# Side-chain swaps in a minibinder against a Campylobacter bilis DUF1828 protein

The surface covered by the binder was a mostly helical face of the DUF1828 domain-containing protein from Campylobacter bilis, with nonpolar side chains set among polar ones. All structures and outcomes here were computed, with a score on each predicted interface standing in for experiment.

Target sequence, possibly one domain of the protein: MFICTKKDDCIKLSDGSETLRMLSLRGLDFDSEERLKDLQAIFYDFNIQKQNDDLFIFCKENELQARQANLIQAFVSINTI

Starting minibinder, 76 residues: MEKEEIYELIEEIIDKFKKSGNPTVTARVSSGTFYIYNGNSGKDVNEIRLPLKSDEDTIIFILRLILEWIDLIIRA

The two are predicted to dock like this:
């Protein structure tokens, strides 16, 4: 589910492109400017980067517990849009 | 059926935290919301609040992510 890729001290923590796909299957779309704006605000607040459908952050190994929890909370917030 | 899976996942999460012996993590259901609070760090206070009234498939998805997160916490 979560995918961790290590490079030295840096970890890329990714959702494996599943969160936005899951939301799309439930009929959540981001066509409206309001929903897109809300989504981008969540990405900004949680330092989430997006490449296509892949949602990810970079962190250190000792931050992984906190950053994974942050991603889960971000996904909960996205579901409430 | 999906309600049964939701409650089973929640019980599994709570049981794993109890067995881990981690005193800084609280996991419980209150007023239709499942939440987890980890107050171990002033900088990295983590709180997850999952309303259980929303789409059941989404709730199950998020609960499985929480199980992965718990496995990380327990190994640390």

The binder's second helix lay across target residues M1, F2, E18, T19 and the stretch from L64 to N79. Its third strand reached target A69 and I72, and flanking loops met target A66 and R26. Each variant was made from the best design so far and compared with it, and all swaps were in the binder.

## I to V at position 48, S to P at position 54, E to F at position 68

Together these swaps were predicted to impair binding severely, and no reliable pose emerged. Binder I48 had rested on target I72, and loop residue S54 had grazed target N79. Binder E68 had packed against target M1 and F2 and hydrogen-bonded to the F2 backbone, a bond that phenylalanine's side chain cannot make. That loss may have contributed to the result.

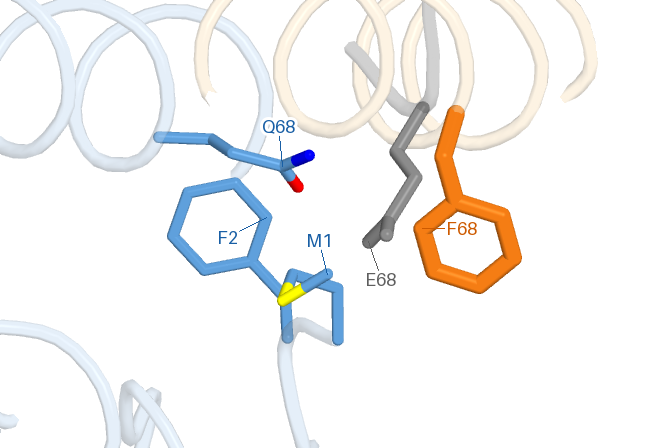
E to F at position 68 near target M1, F2 and Q68, overlaid on the earlier pose, with the old side chain gray, the new one orange and target residues blue. These views use one predicted model apiece and draw its polar contacts as dashes; the text counts only contacts that most of the models share.

## D to M at position 44, L to M at position 65, W to N at position 69

This variant was far inferior by the score and could not be placed with confidence. Binder D44 had touched target A66, while L65 had sat among target M1, F2, I72 and F75. Binder W69 had covered target Q68, A69 and I72 and hydrogen-bonded to the target's Q65 backbone. A small asparagine would probably leave much of that surface bare.

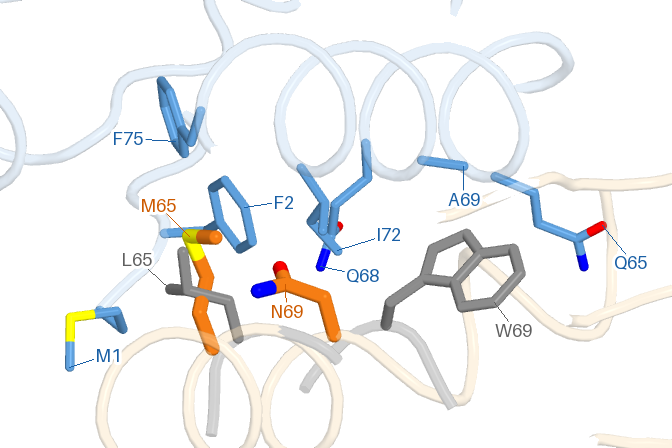
W to N at position 69 and L to M at position 65, overlaid on the earlier pose, with target M1, F2, Q65, Q68, A69, I72 and F75.

## L to D at position 65, E to Q at position 68, L to F at position 72

The combination was predicted to destabilize the complex greatly, leaving no dependable pose. Aspartate would bring a charge into the nonpolar patch that binder L65 had filled, a plausible cost. However, the same variant also altered binder E68, beside target M1 and F2, and binder L72, which had leaned on target L64 and Q65.

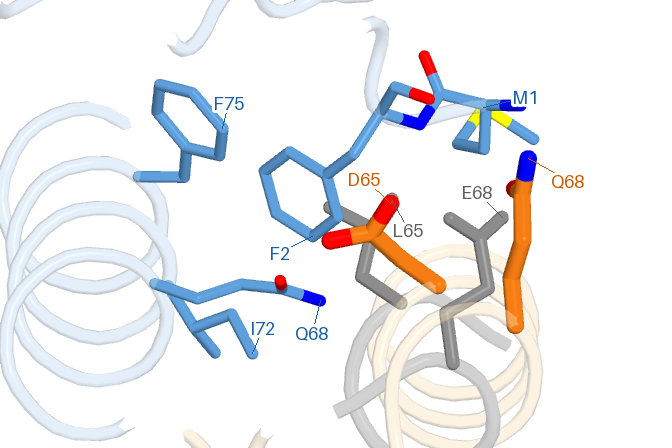
L to D at position 65 and E to Q at position 68, overlaid on the earlier pose, with target M1, F2, Q68, I72 and F75.

## F to Y at position 61

This single swap was predicted to improve binding and was carried forward. Phenylalanine, in the binder's second helix, had packed on target E18 and T19. Tyrosine kept those contacts, reached target M22, and hydrogen-bonded to both the side chain and backbone of T19. The added hydroxyl apparently suited a site that offered polar partners next to the ring.

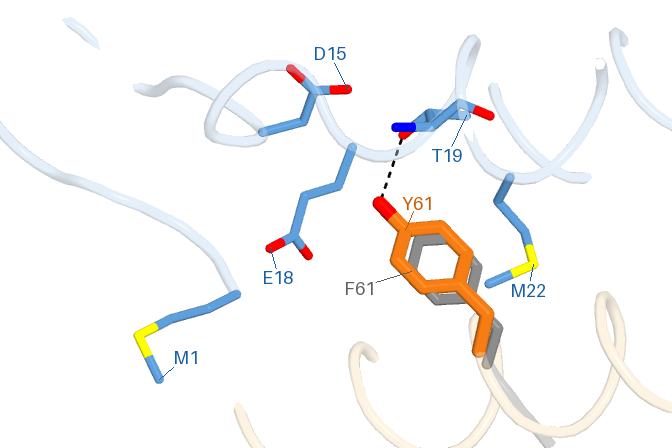
F to Y at position 61, with target M1, D15, E18, T19 and M22.

## L to Y at position 50, D to W at position 55, L to F at position 65

These swaps were predicted to be strongly deleterious, and the model found no convincing pose. Binder L50 had only brushed target V76, D55 had lain against target R26, and L65 had occupied the nonpolar patch. Each replacement was larger, so crowding was possible, though it could not be traced to one position.

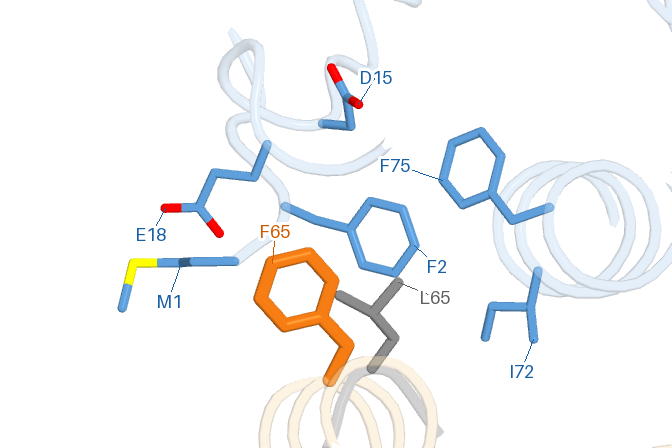
L to F at position 65, overlaid on the earlier pose, with target M1, F2, D15, E18, I72 and F75.

## D to S at position 55

The swap was predicted to be neutral and was not retained. Serine packed against target R26, as aspartate had. The salt bridge between them in the starting design was already absent from the best design so far, suggesting that this binder loop did not need a negative charge.

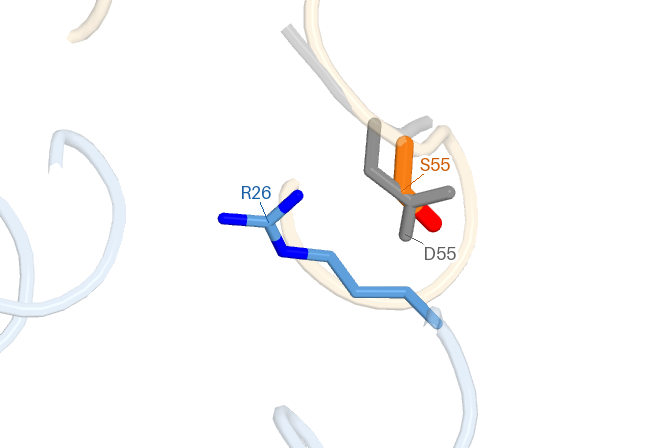
D to S at position 55, with target R26.

## E to I at position 47, P to L at position 51, I to W at position 73

By the score, this variant was inferior. Binder I47 made a backbone hydrogen bond to target Q73, L51 lost proline's faint contact with target V76, and W73 touched only target Q65, like isoleucine before it. Binder L50 settled onto target V76, and binder L72 gained a backbone hydrogen bond to Q65. However, a salt bridge between binder D44 and target R67, present in the best design so far, disappeared. These mixed changes gave no clear explanation.

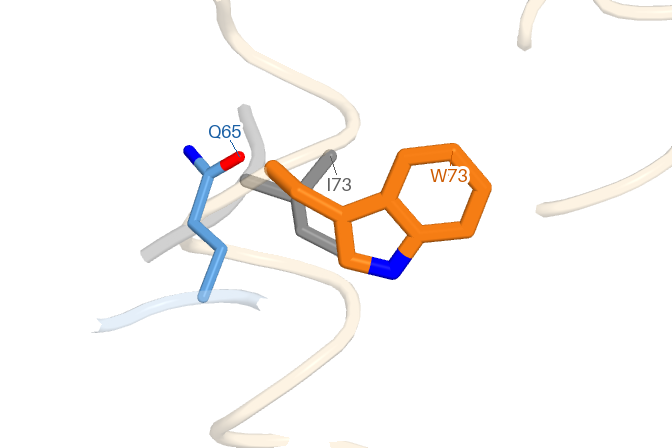
I to W at position 73, with target Q65.

## I to H at position 48, R to L at position 49, E to Q at position 68

The three swaps were predicted to diminish binding. Binder H48 touched target A69 as well as I72, but placed a polar ring on nonpolar surface. Binder L49 lacked arginine's backbone hydrogen bond to target Q73. Glutamine at binder position 68 kept the bond to target F2 but lost contact with M1, and the binder's D44 salt bridge was lost too. Several small costs may have accumulated.

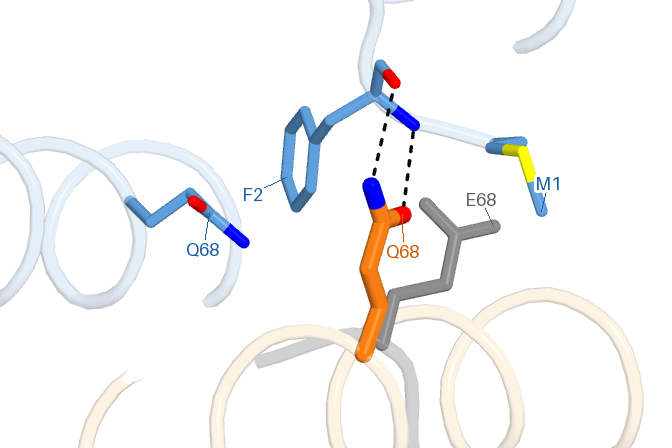
E to Q at position 68, with target M1, F2 and Q68.

## D to Y at position 44, L to P at position 50, I to L at position 62

A large loss of binding was predicted, with no trustworthy pose. Binder D44 had contacted target A66 and R67, I62 had packed on target V76, and L50 had skimmed that same valine. Proline lacks a backbone amide hydrogen and may have disrupted the binder's third strand.

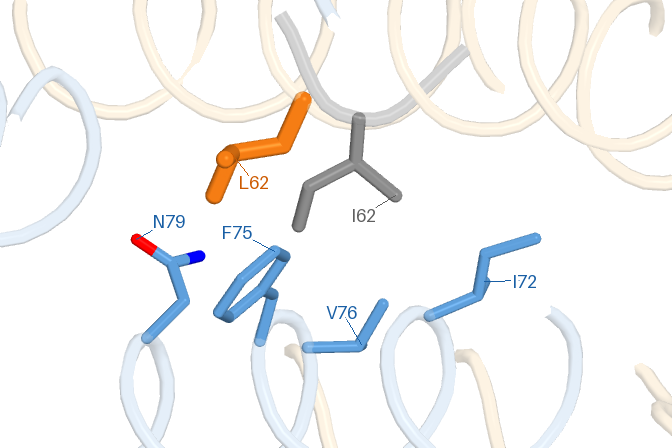
I to L at position 62, with target I72, F75, V76 and N79.

## N to Q at position 46, R to T at position 49, R to A at position 75

This set was predicted to boost binding, and all three swaps were kept. Where asparagine had touched only target A69, the longer binder Q46 also reached target Q65 and A66. Binder T49 gave up the backbone hydrogen bond to target Q73 and just grazed V76, while binder position 75 had no persistent contact in either form. Glutamine's wider reach was a plausible source of the gain, but was not tested alone.

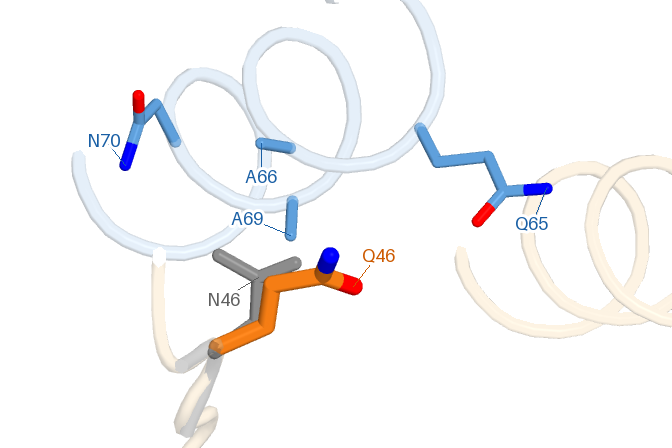
N to Q at position 46, with target Q65, A66, A69 and N70.

## E to L at position 47, D to Y at position 57, T to K at position 58

These swaps were predicted to impair binding greatly. Binder L47 remained marginal, Y57 met target R26 where aspartate had brushed M22, and K58 extended beyond target N79 to M22 and L23. Elsewhere, binder D44 and Q46 both left target A66, and the salt bridge to target R67 broke. The longer helix side chains may have wedged the binder away from its earlier seat.

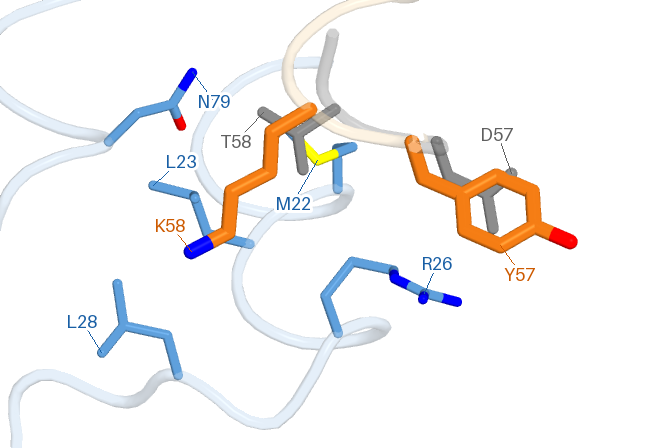
T to K at position 58 and D to Y at position 57, with target M22, L23, R26, L28 and N79.

## D to N at position 44, I to V at position 48, I to L at position 62

Predicted binding was essentially unchanged, so the best design so far stood. Binder V48 still packed on target A69 and I72, and L62 on target V76. Binder N44 lost aspartate's contacts with target A66 and R67, suggesting that the salt bridge was dispensable. The tolerance of V48 and L62 also hinted that their companion swaps had caused the earlier large losses.

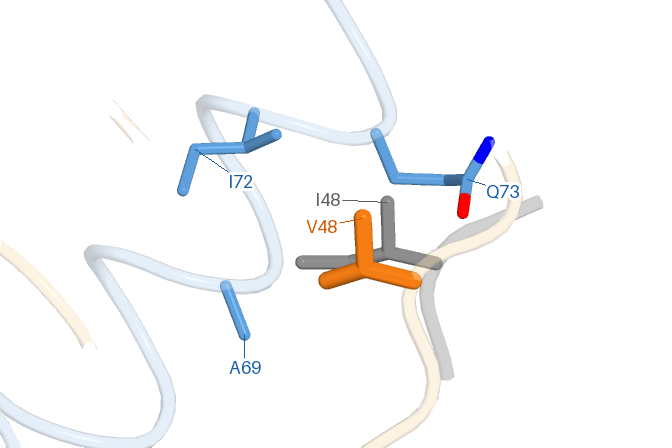
I to V at position 48, with target A69, I72 and Q73.

## L to R at position 50, P to L at position 51, S to H at position 54

The variant was predicted to be severely deleterious, and its placement was uncertain. Binder L50 had by then been packing on target V76, with P51 grazing it, and S54 had hydrogen-bonded to target N79. A charged arginine would be a poor partner for valine, although the accompanying swaps could also have mattered.

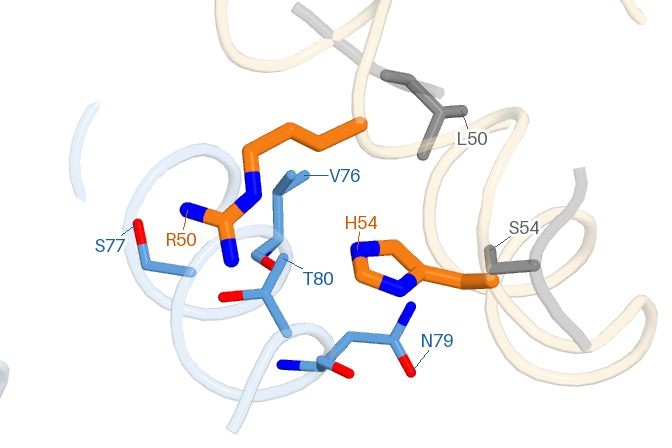
S to H at position 54 and L to R at position 50, overlaid on the earlier pose, with target V76, S77, N79 and T80.

## E to K at position 2, D to H at position 55

The pair was predicted to stabilize the complex and was carried forward. Binder position 2, in the first helix, had no lasting target contact before or after. Binder H55 kept aspartate's packing on target R26 and added a hydrogen bond to it. This made histidine the likelier contributor, though an indirect effect of the charge reversal remained possible.

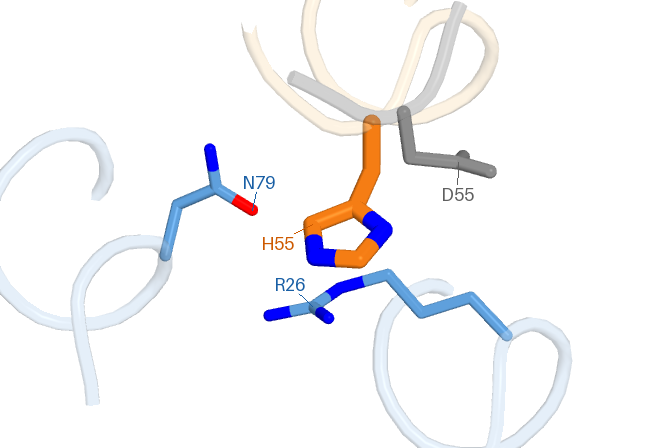
D to H at position 55, with target R26 and N79.

## K to D at position 19

This swap was predicted to be neutral and was set aside. Neither residue in the binder's first helix made steady contact with the target, which probably explained the indifference to charge.

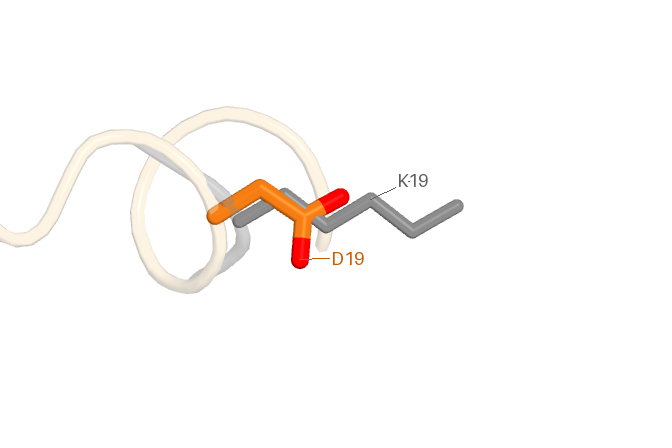
K to D at position 19, with no target residue near enough to be drawn.

## E to Q at position 47, S to L at position 54, T to A at position 58

This variant was superior by the score and became the best design so far. Binder L54 traded serine's hydrogen bond to target N79 for packing on N79 and T80. Binder A58 retained threonine's contact with N79, and Q47, like glutamate, only brushed target Q73. The binder's D44 salt bridge and Y61's bond to the target T19 backbone were lost. Added nonpolar packing may have outweighed those losses, but no swap was isolated.

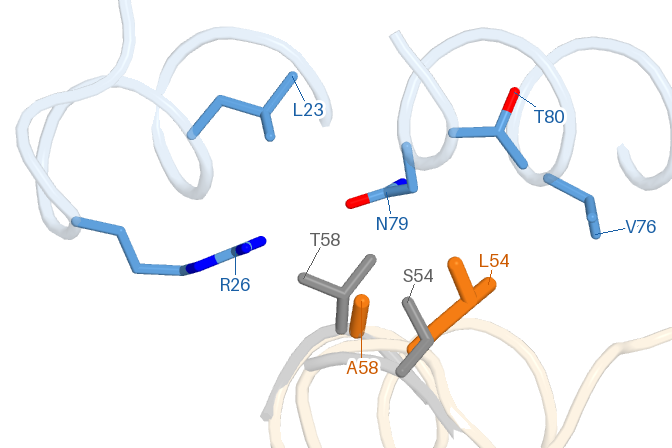
T to A at position 58 and S to L at position 54, with target L23, R26, V76, N79 and T80.

## The design and its target

That last variant was the best overall, far superior to the start by the score and with a confidently predicted interface. It carried K2, Q46, Q47, T49, L54, H55, A58, Y61 and A75.

Final sequence: MKKEEIYELIEEIIDKFKKSGNPTVTARVSSGTFYIYNGNSGKDVQQITLPLKLHEDAIIYILRLILEWIDLIIAA

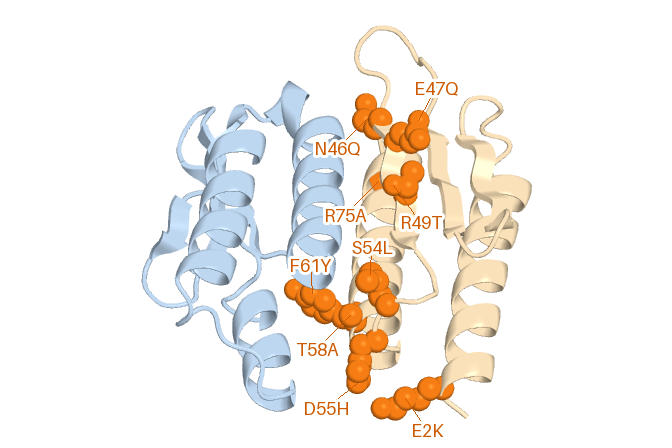
The whole final complex, with the target pale blue, the binder pale orange and side chains that differ from the start as orange spheres.

The predictions favored a nonpolar core, with binder L65 against target M1, F2, I72 and F75, and binder W69 over target Q68, A69 and I72. Binder I48, I62 and I66 covered target I72 and V76, with conservative aliphatic swaps tolerated at positions 48 and 62. Binder L72 and I73 closed over target Q65.

Around that core, the clearest predicted preference was tyrosine at binder position 61, pairing a ring with a hydrogen bond to target T19. Binder E68 supplied another hydrogen bond, to the target F2 backbone. With less certainty, the predictions favored binder Q46 over target A66 and A69, H55 beside target R26, and L54 with a small residue at position 58 near target N79.

They argued against long side chains at binder positions 57 and 58 together, and against replacing binder L50, L65, E68 or W69, although each of these was changed only alongside other swaps. Negative charge at binder positions 44 and 55 appeared unnecessary for predicted binding.